Antibody mutations against an MmcQ/YjbR family protein

A phenylalanine in a surface loop, with a tyrosine, a proline and several charged residues nearby, marks the site on this target, a putative DNA-binding protein of the MmcQ/YjbR family from Actinomycetes.

Target sequence: MLSGEQLQQIARRTADSPPGVSNGRPFTQTLDVYKVTDKVFLIVTDDPDELVITVKAEPDHGSALRREHPTITRGRYPDKDHWVSVGAGSGIGEDLIEDLVEGSYQRVRDALPRKEQPDST

Starting antibody Fv: VH: EVQLVQSGAEVKKPGSSVKVSCKASGGDTSIKILSWVRQAPGQGLEWMGGIFDNLGGINYAQKFQGRVTITADESTSTAYMELSSLRSEDTAVYYCARAASEDNDKLLESWGQGTLVTVSS VL: NFMLTQPHSVSESPGKTVTISCTRSSGSIRIGYVYWYQQRPGSAPTTVIYRNSNRPSGVPDRFSGSIDSSSNSASLTISGLKTEDEADYYCQSLNDRTFMYVFGGGTKLTVL

A model of the two together, with the target as the first chain:
């Protein structure tokens, strides 16, 4: 079972791989926010009492994830229906984290105007 | 520098609604993160709600849930706050304030000049 | 939501130093960036400190901000007080769990 630190390390590594990514802490000291172009697709929470990541997911997919995994909850940011927060737990493996982060990146990138989308090379 | 210019003072009757505008001009006029803050006579600053567009949503202080609606028109760089079911205790100066940049570095924060809303019978 | 508590008023003589506290009621003060605003009578607020300790361009270096984890508070310190510093001062921070901003109750600074 991955620790909270390990799942966050996997998420950061996955988030840094595709083009057009930057990160920063625009809202709080504990929220490391990853963006494609200027839109958020991953938040890494650096709170030792709550080591989670938050990613964008379709509402139905997010609901299924929350039913299957006790440590997946609604995102706590304004658009709660399209975000999930993922903590360490049984079944929270490396492949799931990579899939969620990649999926979030792709959804957010694909919603950008084509002109603003990063080059895929 | 960005300037925030608000609509003029209004006198309203109890039970009515008010809609205050806040137009950004000069510099970067995007309305990605913006707050509405009010100040009753002789009182402190009170956050009403705000736009967090890069997280896909608008959030409201619990006190104002159900009475306040915040919107933005990016084509005119104008944000709006509408407060319904007005009471005499809603008499206040209403400010818009654009929060720091989404990036890691803080850009200069801007406050509107304020809009006095007077609610009297 | 948490509260930010400030003293209602503080006073000090010109040339002296004043510190205005901002204490967070629950959760760590380190979580949300602390902002400080100055409001002179009849005017809109202006930012004097952002992200705990940074000064915007045009704010004198006699204004400083700090964070103290042990008291769970932020402080605005104004040295070399001038009569023009007489104003109301507000702290602000974000609740990262509710994503709501919170203002302190404000402090009236009198320069005697």
């Amino acid at each position: 079972m991955l620790s909270g630190e390990q799942l966050q390390q996997i998420a950061r590594r996955t988030a840094d791989s595709p083009p057009g990514v930057s990160n920063g802490r625009p809202f709080t000291q504990t929220l490391d926010v990853y963006k494609v172009t200027d839109k958020v697709f991953l938040i890494v929470t650096d709170d030792p009492d709550e080591l989670v990541i938050t990613v964008k997911a379709e509402p139905d997919h997010g609901s299924a994830l929350r039913r299957e995994h006790p440590t997946i909850t609604r995102g706590r940011y304004p658009d709660k229906d399209h975000w999930v927060s993922v903590g360490a737990g049984s079944g929270i493996g490396e492949d799931l984290i990579e899939d969620l982060v990649e999926g979030s990146y792709q959804r957010v990138r694909d919603a950008l105007p084509r002109k603003e989308q990063p080059d895929s090379t | 520098e960005v300037q925030l210019v608000q609509s003029g003072a209004e006198v309203k009757k109890p039970g009515s609604s008010v809609k205050v505008s806040c137009k950004a001009s000069g510099g970067d006029t995007s309305i990605k993160i913006l707050s509405w803050v009010r100040q009753a006579p002789g009182q402190g600053l009170e956050w009403m709600g705000g736009i967090f567009d890069n997280l896909g949503g608008i959030n409201y202080a619990q006190k104002f849930q159900g009475r306040v609606t915040i919107t933005a028109d990016e084509s005119t760089s104008t944000a709006y706050m509408e407060l319904s079911s007005l009471r005499s205790e809603d008499t206040a100066v209403y400010y818009c304030a654009r929060a720091a940049s989404e990036d890691n570095d803080k850009l200069l924060e801007s406050w509107g000049q304020g809009t006095l809303v007077t609610v009297s019978s | 939501n948490f509260m930010l508590t400030q003293p209602h008023s503080v006073s000090e003589s010109p040339g002296k130093t004043v510190t205005i506290s901002c204490t967070r009621s629950s959760g760590s003060i380190r979580i949300g960036y602390v902002y400080w605003y100055q409001q002179r009578p009849g005017s809109a607020p202006t930012t004097v400190i952002y992200r705990n300790s940074n000064r915007p361009s045009g704010v004198p270096d006699r204004f400083s901000g700090s964070i103290d984890s042990s008291s769970n508070s932020a402080s605005l310190t104004i040295s070399g007080l001038k009569t023009e510093d007489e104003a109301d001062y507000y702290c602000q921070s974000l609740n990262d769990r509710t994503f709501m901003y919170v203002f302190g109750g404000g402090t009236k600074l009198t320069v005697l």

The structures here are computed, so read every effect on binding as a prediction rather than a measurement. Numbering runs sequentially along each chain, with antibody residues marked heavy or light. Each step is compared with the parent, the best design so far.

What follows from heavy K32Y with light F99V? The pair ranks far lower. In the parent, heavy K32 forms a salt bridge with target D38, and light F99 rests against target F27, Y77 and P78. The variant cannot be placed reliably, so its contacts are unknown and either mutation could be responsible.

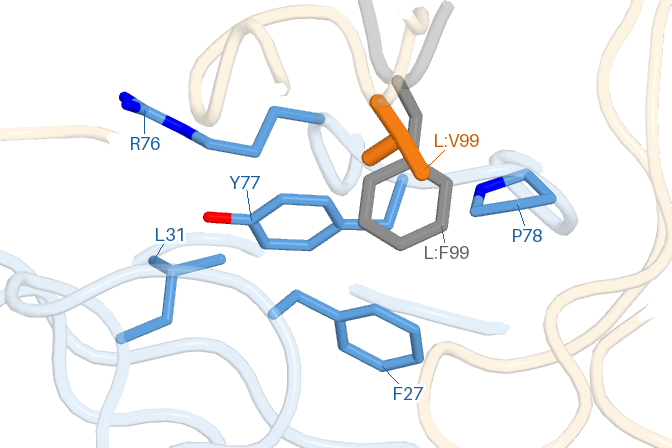
Light F99V, with the old side chain gray, the new one orange and target residues including F27, Y77 and P78 blue. Here and below, any dashes link polar atoms that lie close in one sampled model; a bond that most other predictions lack is treated as absent in the text.

How do light I31K and M100R fare? They are predicted to boost binding and are carried forward. Light K31 still touches target T30, trading a backbone hydrogen bond with target Q29 for a salt bridge to target D47. Light position 100 has no steady contact before or after, while heavy L55 gains contacts with target K56 and W83. Neither mutation can take sole credit.

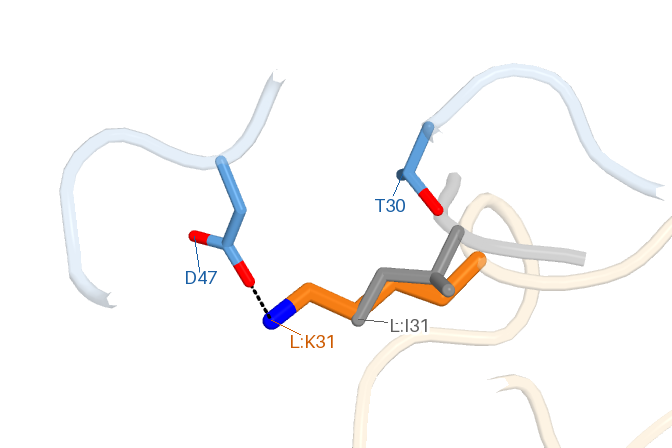
Light I31K beside target T30 and D47.

What does heavy K106V do? It ranks higher and becomes the parent. This CDR-H3 lysine has no steady partner, whereas valine packs against target F27, suggesting that a compact nonpolar side chain suits the aromatic ring. Light R30 and D96 also gain contacts with the same target loop.

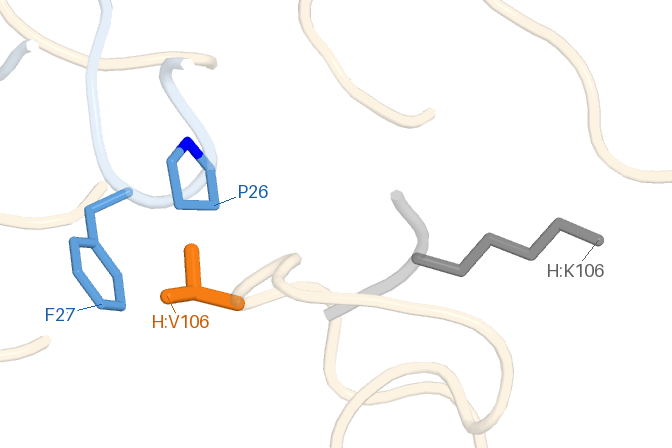
Heavy K106V near target P26 and F27, with the old binder laid onto the new pose.

And heavy I58L with light R30S? The rank hardly moves, and the parent stays. Either residue at heavy 58 only grazes target P78. Light position 30 bonds to target Q29 through its backbone, which probably explains why serine serves as well.

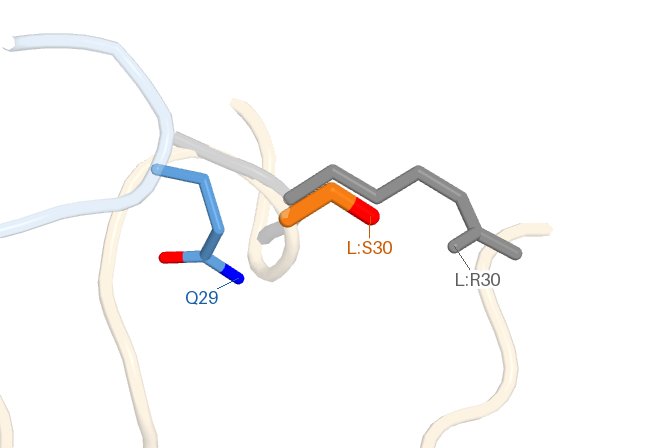
Light R30S beside target Q29.

What comes of heavy E102D and D105A? By the model, this design is more likely to bind, and both mutations are kept. Where heavy D105 only brushes target P26, alanine forms a backbone hydrogen bond with it and lies against target F27. Heavy position 102, previously without a steady partner, now sits near the like-charged target D38, while heavy D103 gains a salt bridge to target K35. The gains plausibly outweigh that repulsion.

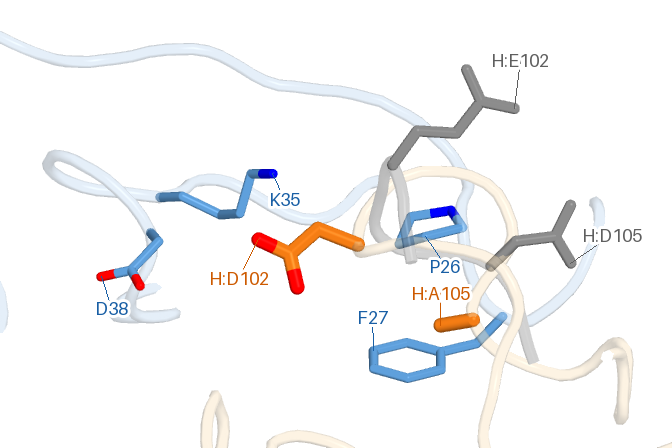
Heavy D105A and E102D with target P26, F27, K35 and D38.

How does light K31L compare? Predicted binding is about unchanged, so the parent remains. Leucine gives up the salt bridge to target D47 and only skims target T28, Q29 and T30. That bridge therefore seems dispensable.

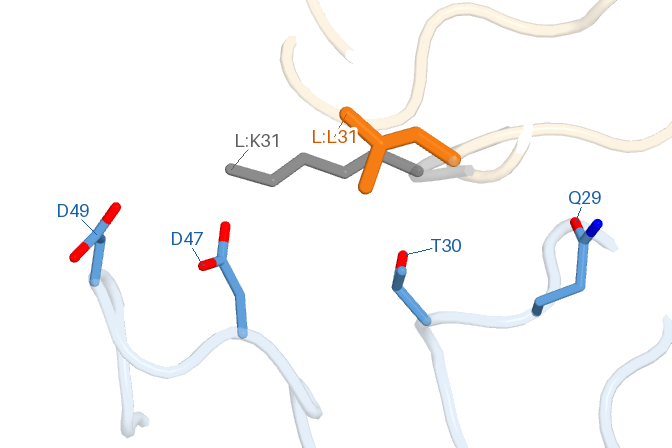
Light K31L near target Q29, T30 and D47.

What happens with heavy G56L and light K31N? They are predicted to diminish binding. Light N31 keeps target T30 but loses target D47. Heavy G56 lightly touches target K56, P78 and D79, whereas leucine leans on target K39. Since losing the bridge is tolerated in light K31L, replacing glycine is the likelier cause, though it is not tested alone.

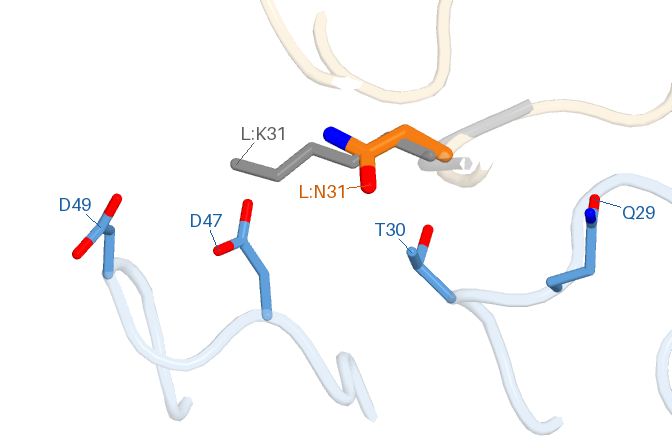
Light K31N near target Q29, T30 and D47.

Where does heavy I58W with light R97Y land? It ranks about level, and the parent is retained. Even tryptophan at heavy 58 scarcely reaches target P78. Light R97 pairs with target E50 but sits near the positive target R76, against which tyrosine packs instead. Losing both an attraction and a repulsion may balance out.

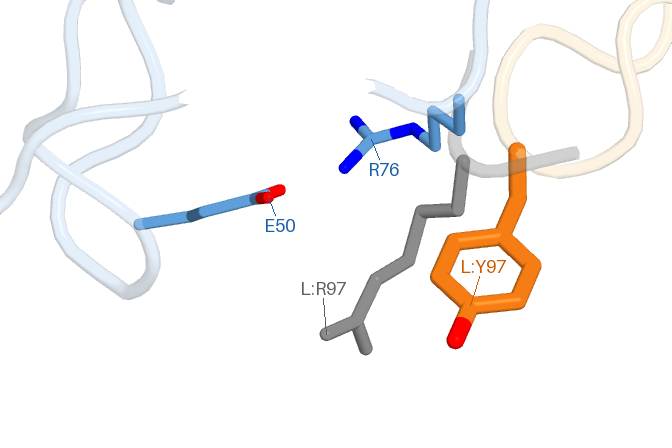
Light R97Y with target E50 and R76.

What about heavy L55W and G57N? The model makes this variant far less likely to bind. Heavy L55 nestles among target F27, V40, P78 and W83. Tryptophan exchanges target F27 and W83 for I43 and Y77, and loses a backbone hydrogen bond to target K56. Heavy N57 presses closer than glycine to target P78 and D79, while heavy F52 loses that proline. The added bulk may unseat CDR-H2.

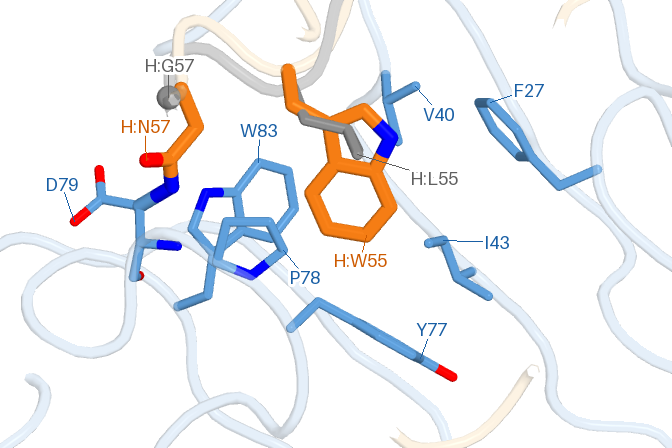
Heavy L55W and G57N among target F27, V40, I43, Y77, P78, D79 and W83.

What is the effect of light K31I? The ranking is much the same, and lysine stays. Isoleucine keeps target T30 and swaps the bridge to target D47 for a backbone hydrogen bond with target Q29. The gain in the second step thus cannot simply be credited to that bridge.

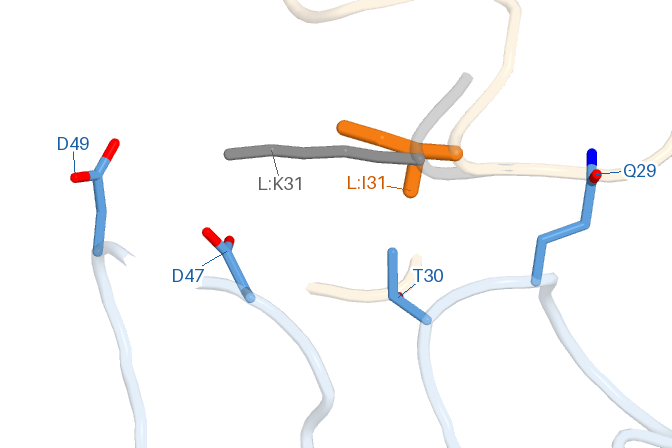
Light K31I near target Q29, T30 and D47.

How do heavy L55I and light G32I perform? They rank lower. Heavy I55 loses target F27 and V40 while gaining target Y77, and heavy F52 and N54 lose their packing too. Light I32 adds a backbone hydrogen bond to target Q29, which glycine only grazes. Isoleucine branches nearer the backbone than leucine and may fit heavy position 55 less well, though either mutation could contribute.

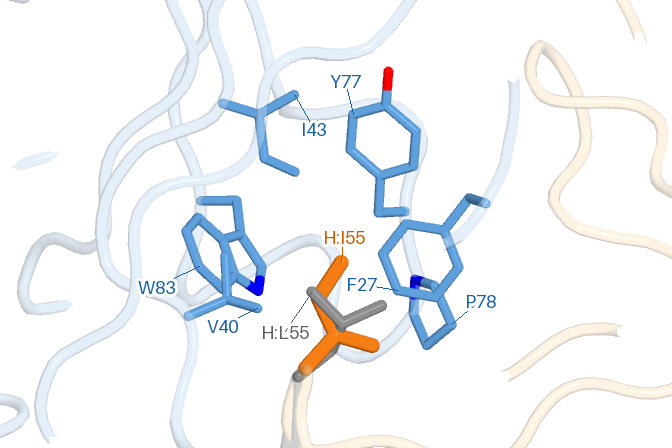
Heavy L55I among target F27, V40, Y77, P78 and W83.

What do heavy D53M and light F99V bring? They are predicted to diminish binding sharply. Methionine replaces a salt bridge to target K39 with a backbone hydrogen bond. Valine keeps target Y77 but loses target F27 and P78, and heavy F52 and L55 also shed contacts. Both the missing charge and the missing ring may matter.

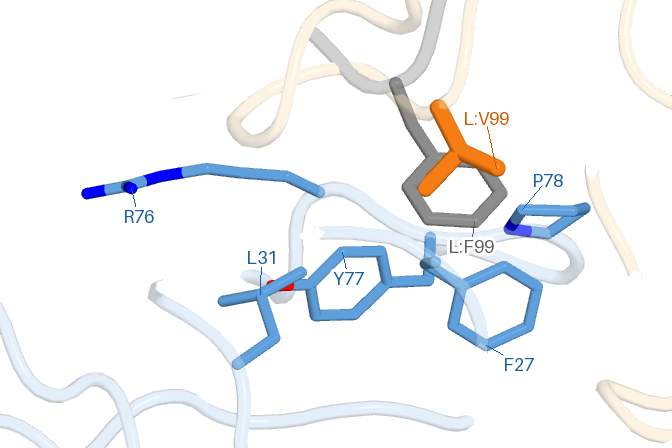
Light F99V with target F27, Y77 and P78.

And heavy D103E with light Y33N? Binding is about as likely as before, by the model, and the parent stands. Glutamate preserves the salt bridge to target K35. Light Y33 bonds to the backbone of target R25 and covers target F27, T28 and Q29, while asparagine only hydrogen-bonds to Q29. The contacts do not explain why this costs so little.

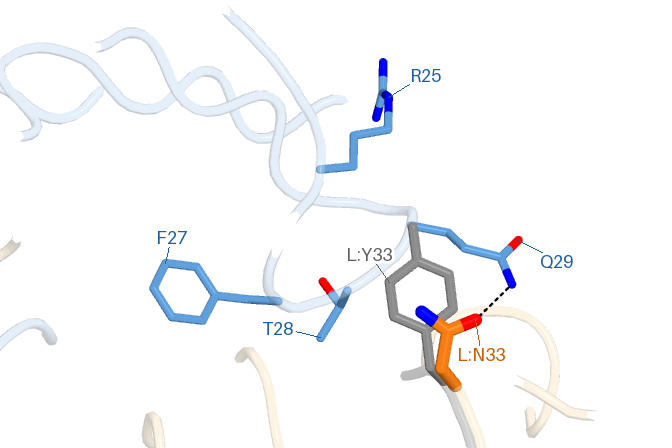
Light Y33N with target R25, F27, T28 and Q29.

How does heavy L55I fare with light Y33R? This pair ranks far lower. Heavy I55 loses target P78 and the bond to target K56. Light R33 stays on the same target loop as tyrosine but leaves F27 and lies against R25. Disturbed CDR-H2 packing and neighboring positive charges may share the blame.

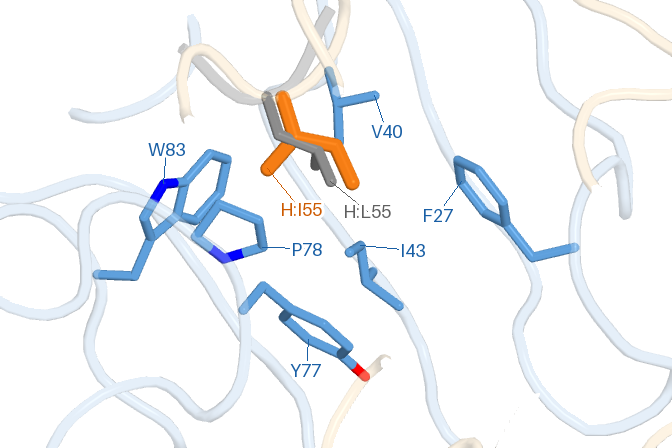
Heavy L55I with target F27, V40, P78 and W83.

What results from heavy K32N and light F99N? Predicted binding falls steeply. Heavy position 32 loses only a glancing contact with target D38. Light N99 retains target Y77 but loses target F27 and P78, and several CDR-H2 contacts disappear. Loss of the ring is the likelier cause, consistent with both light F99V variants.

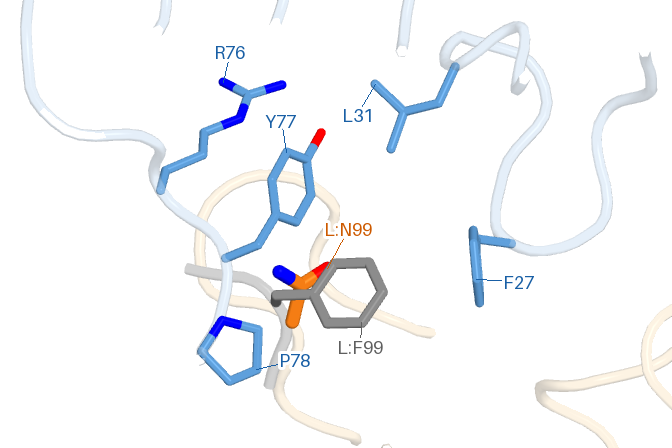
Light F99N with target F27, Y77 and P78.

The best design overall comes from the fifth step and ranks far higher than the start, with a confidently modeled interface. It carries heavy E102D, D105A and K106V, and light I31K and M100R.

Final sequence: VH: EVQLVQSGAEVKKPGSSVKVSCKASGGDTSIKILSWVRQAPGQGLEWMGGIFDNLGGINYAQKFQGRVTITADESTSTAYMELSSLRSEDTAVYYCARAASDDNAVLLESWGQGTLVTVSS VL: NFMLTQPHSVSESPGKTVTISCTRSSGSIRKGYVYWYQQRPGSAPTTVIYRNSNRPSGVPDRFSGSIDSSSNSASLTISGLKTEDEADYYCQSLNDRTFRYVFGGGTKLTVL

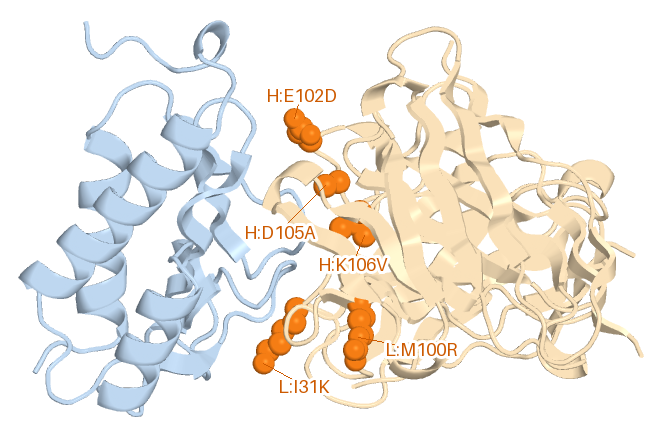
The whole final complex, with the target pale blue, the binder pale orange and side chains that differ from the start as orange spheres.

The predictions favor a binder that surrounds target F27 and P78 with well-fitted nonpolar side chains: phenylalanine at light 99, leucine at heavy 55, and compact residues such as alanine and valine at heavy 105 and 106. Of these, only the valine is tested alone. Around that core, acidic residues at heavy 53 and 103 meet target K39 and K35. Heavy 58 and light 30, 31 and 97 appear more forgiving.

The models disfavor variants that remove the ring at light 99, reshape heavy L55, enlarge the glycines at heavy 56 and 57, neutralize heavy D53 or put arginine at light 33, although each of those warnings rests on paired mutations.